# Mutating an antibody Fv against a halobacterial universal stress protein

The target was a nucleotide-binding universal stress protein of the UspA family, from Halobacteria.

Target sequence: MDRALVVIDDTDTHRDLLAEAGEFARNGDADLVVMAWTTPETAEESNDAIQWVEEMEGTRFEETDATTVTRRFAEEFAADVLEDGDVDVSVEPVITDDGDLDEAILSTADRLACDHVFLVGRKRSPTGKAIFGDVAQRVLLNFDGPVTVTVQ

Starting Fv, numbered sequentially along each chain: VH: EVQLVQSGAEVKKPGSSVKVSCKASGGSSSNLTISWVRQAPGQGLEWMGGINVSLGTANYAQKFQGRVTITADESTSTAYMELSSLRSEDTAVYYCARLVIDTVTFTFGLDSWGQGTLVTVSS VL: NFMLTQPHSVSESPGKTVTISCTRSSGDISFHGAYWYQQRPGSAPTTVIYRFYNRASGVPDRFSGSIDSSSNSASLTISGLKTEDEADYYCQSVDYRLKALVFGGGTKLTVL

Predicted complex (target, then binder):
Amino acid sequence: MDRALVVIDDTDTHRDLLAEAGEFARNGDADLVVMAWTTPETAEESNDAIQWVEEMEGTRFEETDATTVTRRFAEEFAADVLEDGDVDVSVEPVITDDGDLDEAILSTADRLACDHVFLVGRKRSPTGKAIFGDVAQRVLLNFDGPVTVTVQ
Amino acid sequence: EVQLVQSGAEVKKPGSSVKVSCKASGGSSSNLTISWVRQAPGQGLEWMGGINVSLGTANYAQKFQGRVTITADESTSTAYMELSSLRSEDTAVYYCARLVIDTVTFTFGLDSWGQGTLVTVSS
Amino acid sequence: NFMLTQPHSVSESPGKTVTISCTRSSGDISFHGAYWYQQRPGSAPTTVIYRFYNRASGVPDRFSGSIDSSSNSASLTISGLKTEDEADYYCQSVDYRLKALVFGGGTKLTVL
Repeated sequence: MDRALVVIDDTDTHRDLLAEAGEFARNGDADLVVMAWTTPETAEESNDAIQWVEEMEGTRFEETDATTVTRRFAEEFAADVLEDGDVDVSVEPVITDDGDLDEAILSTADRLACDHVFLVGRKRSPTGKAIFGDVAQRVLLNFDGPVTVTVQ
Repeated sequence: EVQLVQSGAEVKKPGSSVKVSCKASGGSSSNLTISWVRQAPGQGLEWMGGINVSLGTANYAQKFQGRVTITADESTSTAYMELSSLRSEDTAVYYCARLVIDTVTFTFGLDSWGQGTLVTVSS
Repeated sequence: NFMLTQPHSVSESPGKTVTISCTRSSGDISFHGAYWYQQRPGSAPTTVIYRFYNRASGVPDRFSGSIDSSSNSASLTISGLKTEDEADYYCQSVDYRLKALVFGGGTKLTVL
């Protein structure tokens, strides 16, 4: 394993998954790519939030959008779970519909040359979105390499 | 660190208006944002609206659009809430509180509550 | 529009632990955040939890906040209950589209 993609969400199961992936990468001298994702609908809420803050503060946030917010989440999530200095960690924010999450995982892993995927397999996401069981199955069938799945 | 002191209790007749003041002290007046929250007797909290004291930018809860006017005087660090066309259902304690905006997480909440102003609407 | 649903009342004995839930009907609570306020009888509210789970200054360690994305809820947990904790507790979140703060209906905590 040279580079692993870890798909996260804000749950205790995803924190445990990232901690496990971090131990695995440290022992194998591998890089981690932490993928966070949000939907176009939640991205619209992020834009509304940014606009409200700009109005109330009388400021303009340059280069702040849903991708930037998603990136900050992934950075803070990774910093909270992983110890500094032992593993090279990068973050990848992705905006995708629930039904396209498998394609987003596969394309991100391919683009970044990830040879291992870590994800949580469940019937639905913590936010009541798409059934993750289907996503995990489609990633297993189409990814050329090991896939680690934590089932909940 | 910001302290909010409100004007005293008022008794009003139906159809009249009331103007409650909220004076801030002990903090920076720049980017001070004040919200107004009311609580009818035995009831929960209800957000009415707020204002940035420096910018004068106000926003209102939909329920109160057209009846509430929120203003500020930056020179005295004072916000005002005026509620018109009063009805008996407007009898409540009216609170001001500092709106806290987190520009990293984009969360909005309240701290530094005023002591409350009882407004009684009766014939 | 969304709602924040809290239990109407909870009760527990001194020294025990109580958890008050606050469920958001739509939109991710882990994105919008939640604040918690304590209101003792006859007093103004005070802020006990800000943003997501952060304790406000001066609030005892026995007060804690949490977010559960799977149930789309926030919780306030009070351990080592004292009679002084008897109060109404409100959660609050935001509606970004309507630019509004939204409160839960409140929970009366009785300490017996």

All structures and binding effects described here were predicted by computation, and none was measured in an experiment.

## Heavy-chain I101→N and T103→Y

The first candidate carried two mutations in CDR-H3, where I101 had rested against target V53 and M56, and T103 against target F61. Predicted binding was greatly reduced, and the starting design remained the incumbent.

The candidate could not be placed reliably on the target. Polar asparagine may have suited the hydrophobic surface poorly, or tyrosine may have been too bulky.

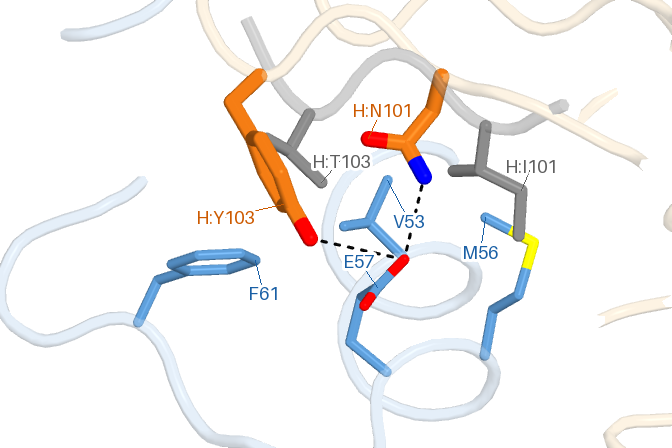
Heavy-chain I101→N and T103→Y near target V53, M56, E57 and F61, with old side chains gray, new ones orange and target residues blue. Only one of the repeated predictions is pictured each time, with dashes for its possible hydrogen bonds; the discussion ignores those that don't recur across predictions.

## Light-chain F31→D and A100→G

In CDR-L1, F31 had lain against target E45 and S46, while A100 in CDR-L3 had grazed target W52. This pair sharply reduced predicted binding and was discarded.

No dependable model of the complex emerged. Aspartate plausibly sacrificed aromatic packing and repelled target E45, although glycine could also have loosened CDR-L3.

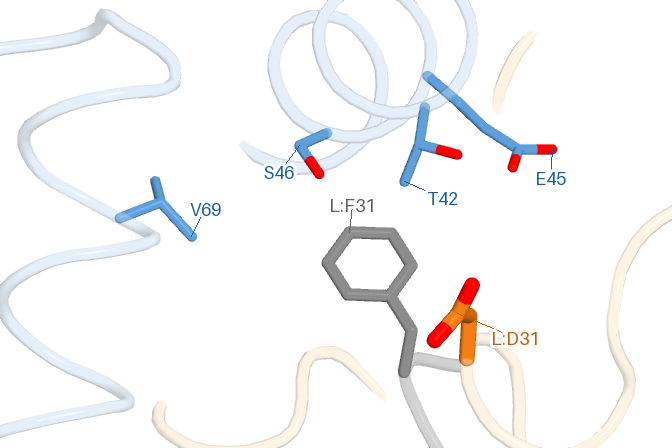
Light-chain F31→D with target T42, E45, S46 and V69.

## Heavy-chain T57→H and N59→L

Both CDR-H2 residues had made only glancing contact, T57 with target E55 and M56, and N59 with target W52 and M56. Predicted binding was reduced, so the incumbent stayed.

Histidine formed a hydrogen bond to the backbone of target E55, and leucine packed against target W52 and M56. However, light-chain L101 lost its packing on that tryptophan, suggesting that the new contacts came at the expense of the existing fit.

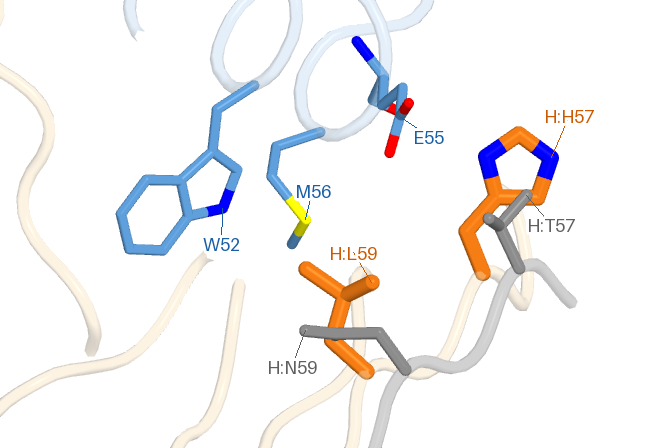
Heavy-chain T57→H and N59→L with target W52, E55 and M56.

## Heavy-chain F108→V and light-chain L101→H

F108 in CDR-H3 and L101 in CDR-L3 had both pressed against target W52, and the phenylalanine also reached target V53. The mutations reduced predicted binding and were dropped.

The binding geometry was uncertain. Shrinking one side chain and making the other polar probably eroded the hydrophobic cover around the tryptophan.

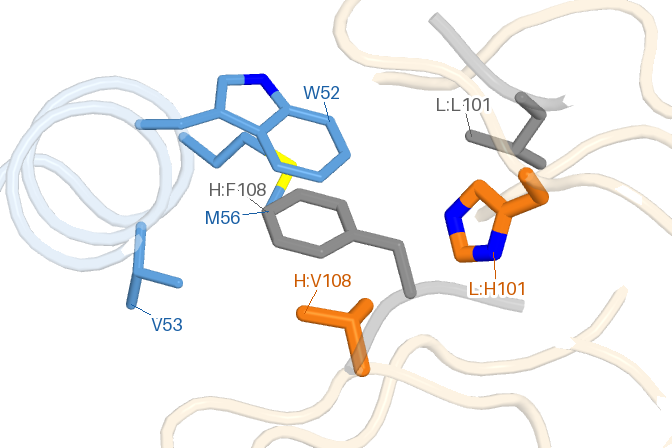
Heavy-chain F108→V and light-chain L101→H with target W52, V53 and M56.

## Heavy-chain F108→L and light-chain K99→Y

The same phenylalanine, beside target W52 and V53, was next mutated along with CDR-L3 K99, which had packed against target W52 and formed a salt bridge with target E55. Predicted binding was reduced, leaving the incumbent in place.

The new contacts could not be assigned with confidence. Uncharged tyrosine cannot form a salt bridge, which offered a likely explanation, but its effect was not separated from that of leucine.

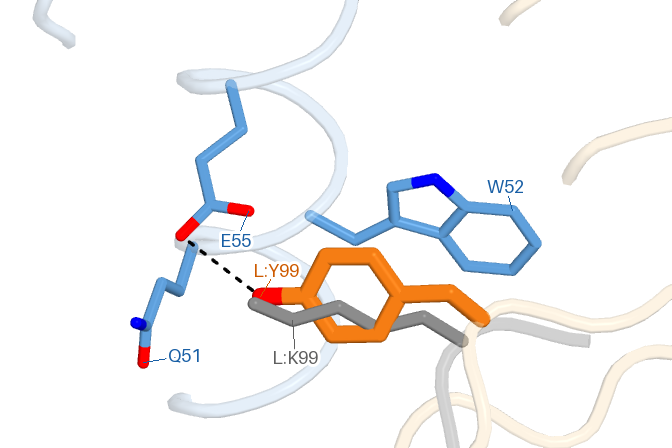
Light-chain K99→Y with target Q51, W52 and E55.

## Heavy-chain N52→L, L55→E and T103→M

In CDR-H2, N52 had hydrogen-bonded to the backbone of target M56, and L55 had skimmed target E55 through G58. CDR-H3 T103 had met target F61. Predicted binding was essentially unchanged, and the candidate was not adopted.

Leucine replaced the hydrogen bond with packing, and glutamate found no lasting partner. Methionine lay against target V53, E57 and F61, with a backbone hydrogen bond to target R72. Other heavy-chain contacts formed at target M56 and E57, but heavy-chain F106 lost its packing on target A49. Gains and losses may have cancelled.

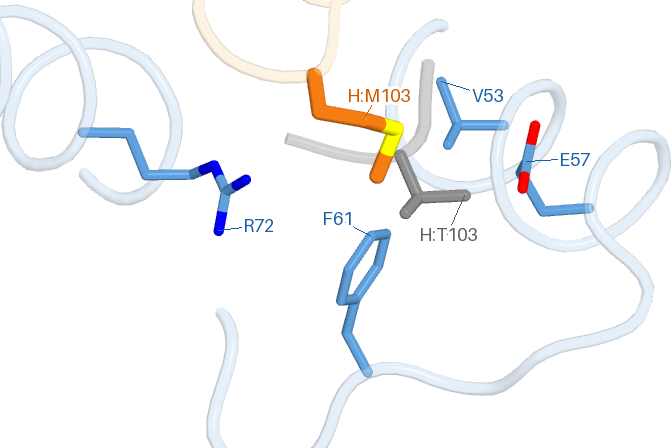
Heavy-chain T103→M with target V53, E57, F61 and R72.

## Heavy-chain I101→V and F106→M

Within CDR-H3, I101 had contacted target V53 and M56, while F106 had nestled among target A49, I50, V53, F61 and V69. With these mutations predicted binding was reduced, and neither was kept.

The complex could not be modelled reliably. Since both replacements were hydrophobic, size and shape probably mattered on this surface too.

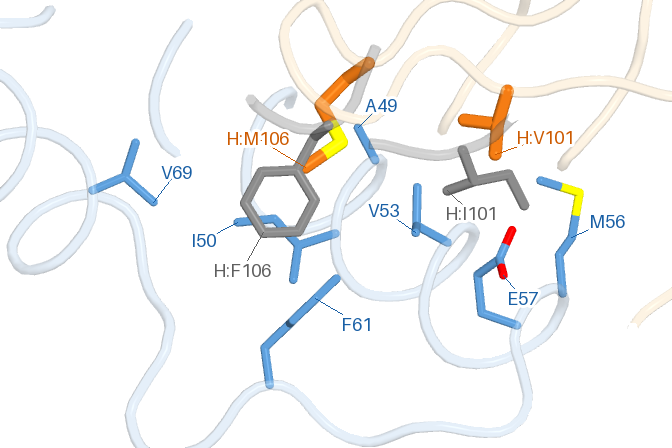
Heavy-chain I101→V and F106→M with target A49, I50, V53, M56, E57, F61 and V69.

## Heavy-chain T33→A and V104→Y

T33 in CDR-H1 had packed against target M56, and V104 in CDR-H3 had only brushed target R72 and E76. Predicted binding was improved, and this candidate became the incumbent.

Tyrosine lay against target R72 and E76, hydrogen-bonded to target E75 and made a backbone hydrogen bond to the arginine. Alanine scarcely reached target M56, while heavy-chain N59 gained a hydrogen bond to target W52. A broad ring with a polar tip plausibly suited the charged helix, although alanine may have contributed.

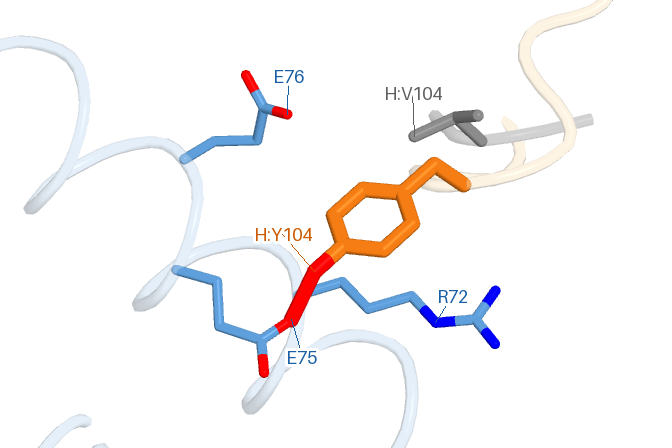
Heavy-chain V104→Y with target R72, E75 and E76.

## Heavy-chain T105→N and light-chain H32→N

CDR-H3 T105 had lightly touched target V69 and E76, and CDR-L1 H32 had hydrogen-bonded to target E45. The pair left predicted binding roughly unchanged and was not carried forward.

Neither asparagine held a steady contact, and heavy-chain Y104 lost its bond to target E75. New interactions, including a salt bridge between light-chain R24 and target E45, may have compensated.

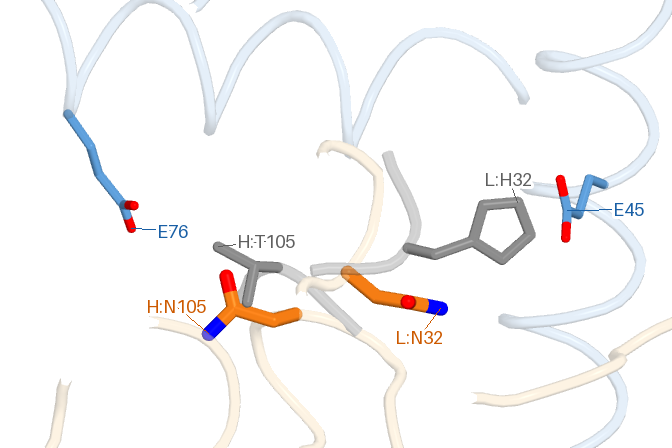
Heavy-chain T105→N and light-chain H32→N with target E45 and E76.

## Heavy-chain F108→Y and light-chain R51→H

Heavy-chain F108 had covered target W52 and V53, while R51 in CDR-L2 had formed a salt bridge with target E76. Predicted binding was reduced, and the incumbent was retained.

Tyrosine preserved the packing and added hydrogen bonds to the backbone of target W52 and V53, but histidine hardly reached the glutamate. Losing the salt bridge was a likely cost, though burying a hydroxyl might also have hurt.

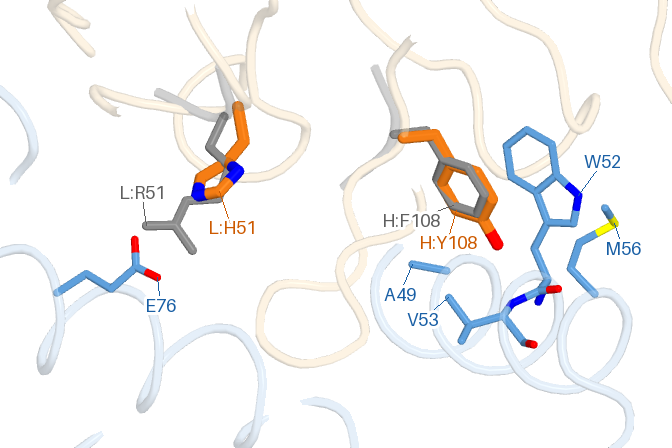
Heavy-chain F108→Y and light-chain R51→H with target A49, W52, V53, M56 and E76.

## Heavy-chain T105→V and F108→L, light-chain K99→R

Heavy-chain T105 had grazed target V69 and E76, and heavy-chain F108 had rested on target W52 and V53. Light-chain K99 had engaged target W52 and E55. Together the mutations improved predicted binding, and all three entered the incumbent.

Valine lightly touched target V69, R72 and F73, and leucine packed against target W52 and M56. Arginine kept both the tryptophan contact and the salt bridge. Elsewhere, heavy-chain F106 reached target T64, while heavy-chain T103 shed contacts. Leucine was thus acceptable in this setting, which suggested, without proving, that light-chain K99→Y had been the liability in its earlier pairing.

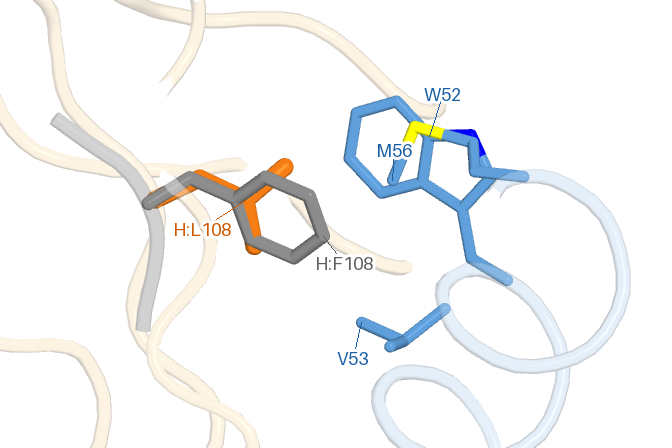
Heavy-chain F108→L with target W52, V53 and M56.

## Light-chain N54→Y and Y96→F

N54 in CDR-L2 had lacked a stable contact, whereas Y96 in CDR-L3 had lain across target D48, A49 and W52. Predicted binding was improved, making this the new incumbent.

Phenylalanine kept those contacts and extended to target E45, while the new tyrosine just brushed target E76. Heavy-chain V105 settled against target F73, and light-chain F31 traded target S46 for target T38 and T70. The benefit may have come from this broader repacking.

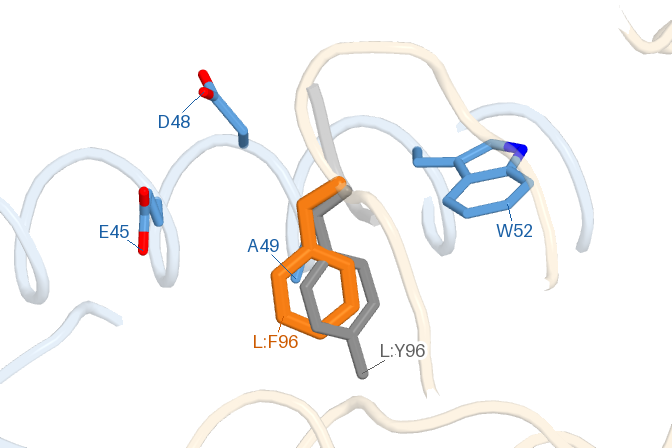
Light-chain Y96→F with target E45, D48, A49 and W52.

## Light-chain R97→S and R99→K

In CDR-L3, R97 had sat at the fringe of target E45 and D48, and R99 had engaged target W52 and E55. Replacing both reduced predicted binding, so the arginines stayed.

Lysine maintained the packing and salt bridge, serine only grazed target D48, and light-chain F96 lost its packing on target E45. Removing a positive charge near this acidic stretch may have mattered, since electrostatic attraction acts beyond direct contact.

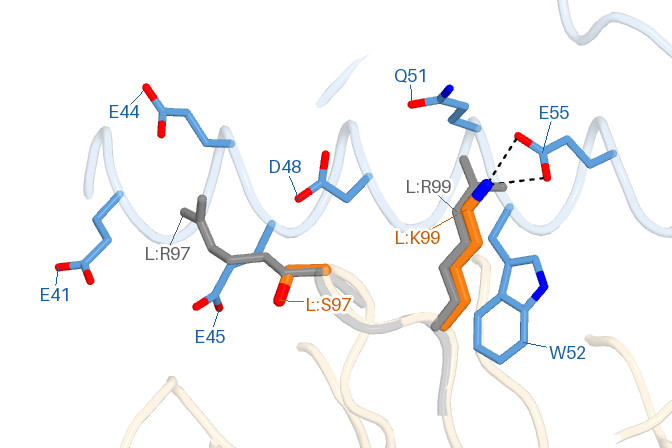
Light-chain R97→S and R99→K with target E41, E44, E45, D48, Q51, W52 and E55.

## Heavy-chain N59→G and F106→Y, light-chain R99→K

Heavy-chain N59 had packed against and hydrogen-bonded to target W52, and light-chain R99 had contacted target W52 and E55. Heavy-chain F106 had occupied the pocket of target A49, I50, V53, F61, T64 and V69. Predicted binding was greatly reduced, and the candidate was set aside.

Glycine lost contact, while lysine kept arginine's partners. Tyrosine stayed in the pocket and added hydrogen bonds to target T64 and R72, but heavy-chain V105 and light-chain F31 no longer packed against target F73. Those losses, or a hydroxyl in a largely nonpolar site, may have outweighed the new bonds.

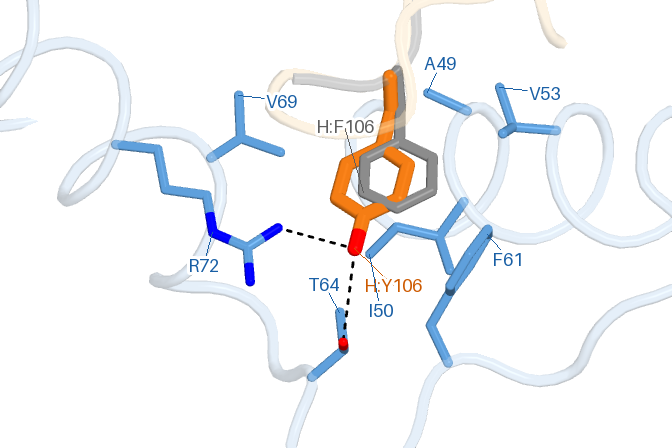
Heavy-chain F106→Y with target A49, I50, V53, F61, T64, V69 and R72.

## Heavy-chain F106→L and light-chain D95→W

Heavy-chain F106 had filled that same pocket, and CDR-L3 D95 had made slight contact with target W52. A large reduction in predicted binding followed, and the incumbent stood.

Leucine no longer packed against target F61 or T64, and the introduced tryptophan remained marginal. Neighboring packing at target T38, T70 and F73 also diminished. An underfilled pocket was a plausible cause, although tryptophan could have distorted CDR-L3.

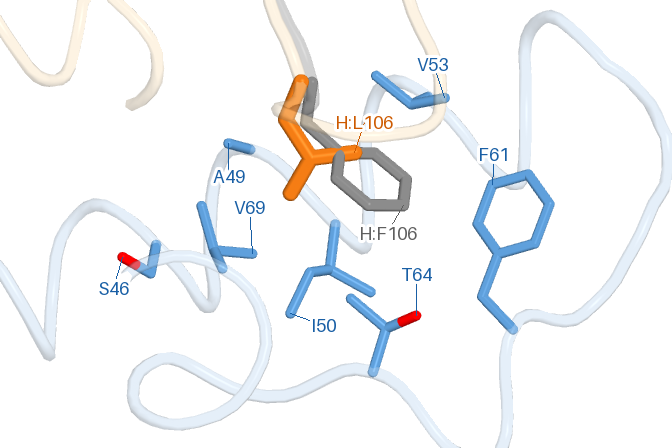
Heavy-chain F106→L with target S46, A49, I50, V53, F61, T64 and V69.

## Light-chain Y53→K and V94→N

Y53 in CDR-L2 had hydrogen-bonded to target D10, and V94 in CDR-L3 had packed against target W52. These mutations improved predicted binding and were both kept.

Lysine formed a salt bridge with target D80. Asparagine only skimmed target W52, but light-chain L101 gained packing there, as did light-chain S69 on target D10 and heavy-chain I101 on target E57. A better charge match to the acidic surface probably helped, though neither mutation was examined alone.

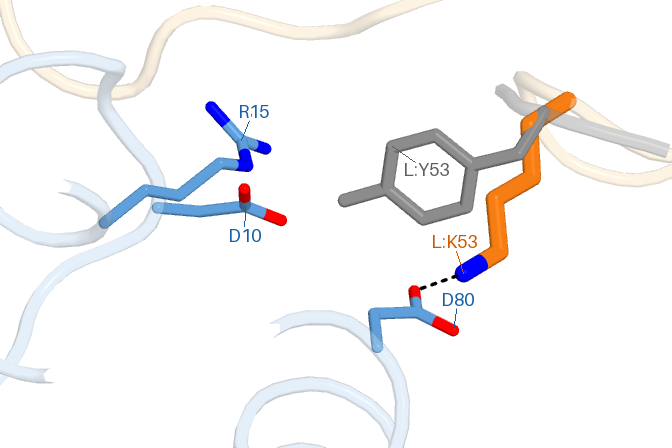
Light-chain Y53→K with target D10, R15 and D80.

## The accumulated mutations

The last incumbent was the best design overall, with predicted binding greatly improved over the start. It carried heavy-chain T33→A, V104→Y, T105→V and F108→L, and light-chain Y53→K, N54→Y, V94→N, Y96→F and K99→R.

Final sequence: VH: EVQLVQSGAEVKKPGSSVKVSCKASGGSSSNLAISWVRQAPGQGLEWMGGINVSLGTANYAQKFQGRVTITADESTSTAYMELSSLRSEDTAVYYCARLVIDTYVFTLGLDSWGQGTLVTVSS VL: NFMLTQPHSVSESPGKTVTISCTRSSGDISFHGAYWYQQRPGSAPTTVIYRFKYRASGVPDRFSGSIDSSSNSASLTISGLKTEDEADYYCQSNDFRLRALVFGGGTKLTVL

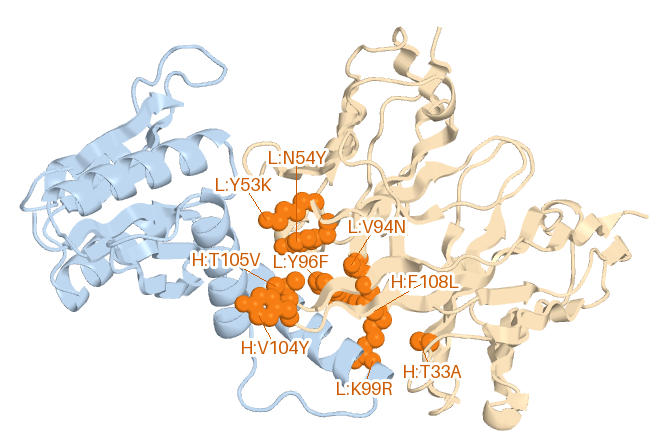
The final complex, with the target pale blue, the binder pale orange and side chains that differ from the start as orange spheres.

## What the predictions favored

Because mutations came in groups, preferences at single positions remained inferences. In the confidently modelled final interface, heavy-chain F106 occupied a hydrophobic pocket, supported by heavy-chain I101 on target V53. The predictions favored keeping both, along with light-chain F31 against target V69, T70 and F73. They also favored nonpolar cover for target W52 from heavy-chain L108 and light-chain F96 and L101, with a hydrogen bond from heavy-chain N59.

Around this core, the preferred design placed a ring with a polar tip, heavy-chain Y104, against target R72, E75 and E76. Long, positive side chains met the acidic rim: light-chain R51, K53 and R99 paired with target E76, D80 and E55, respectively.

The predictions argued against replacing heavy-chain F106 with leucine, methionine or tyrosine, putting an acid at light-chain position 31, or removing positive charge at light-chain positions 51, 97 or 99. They gave no support to adding hydrogen bonds at the expense of established packing or salt bridges.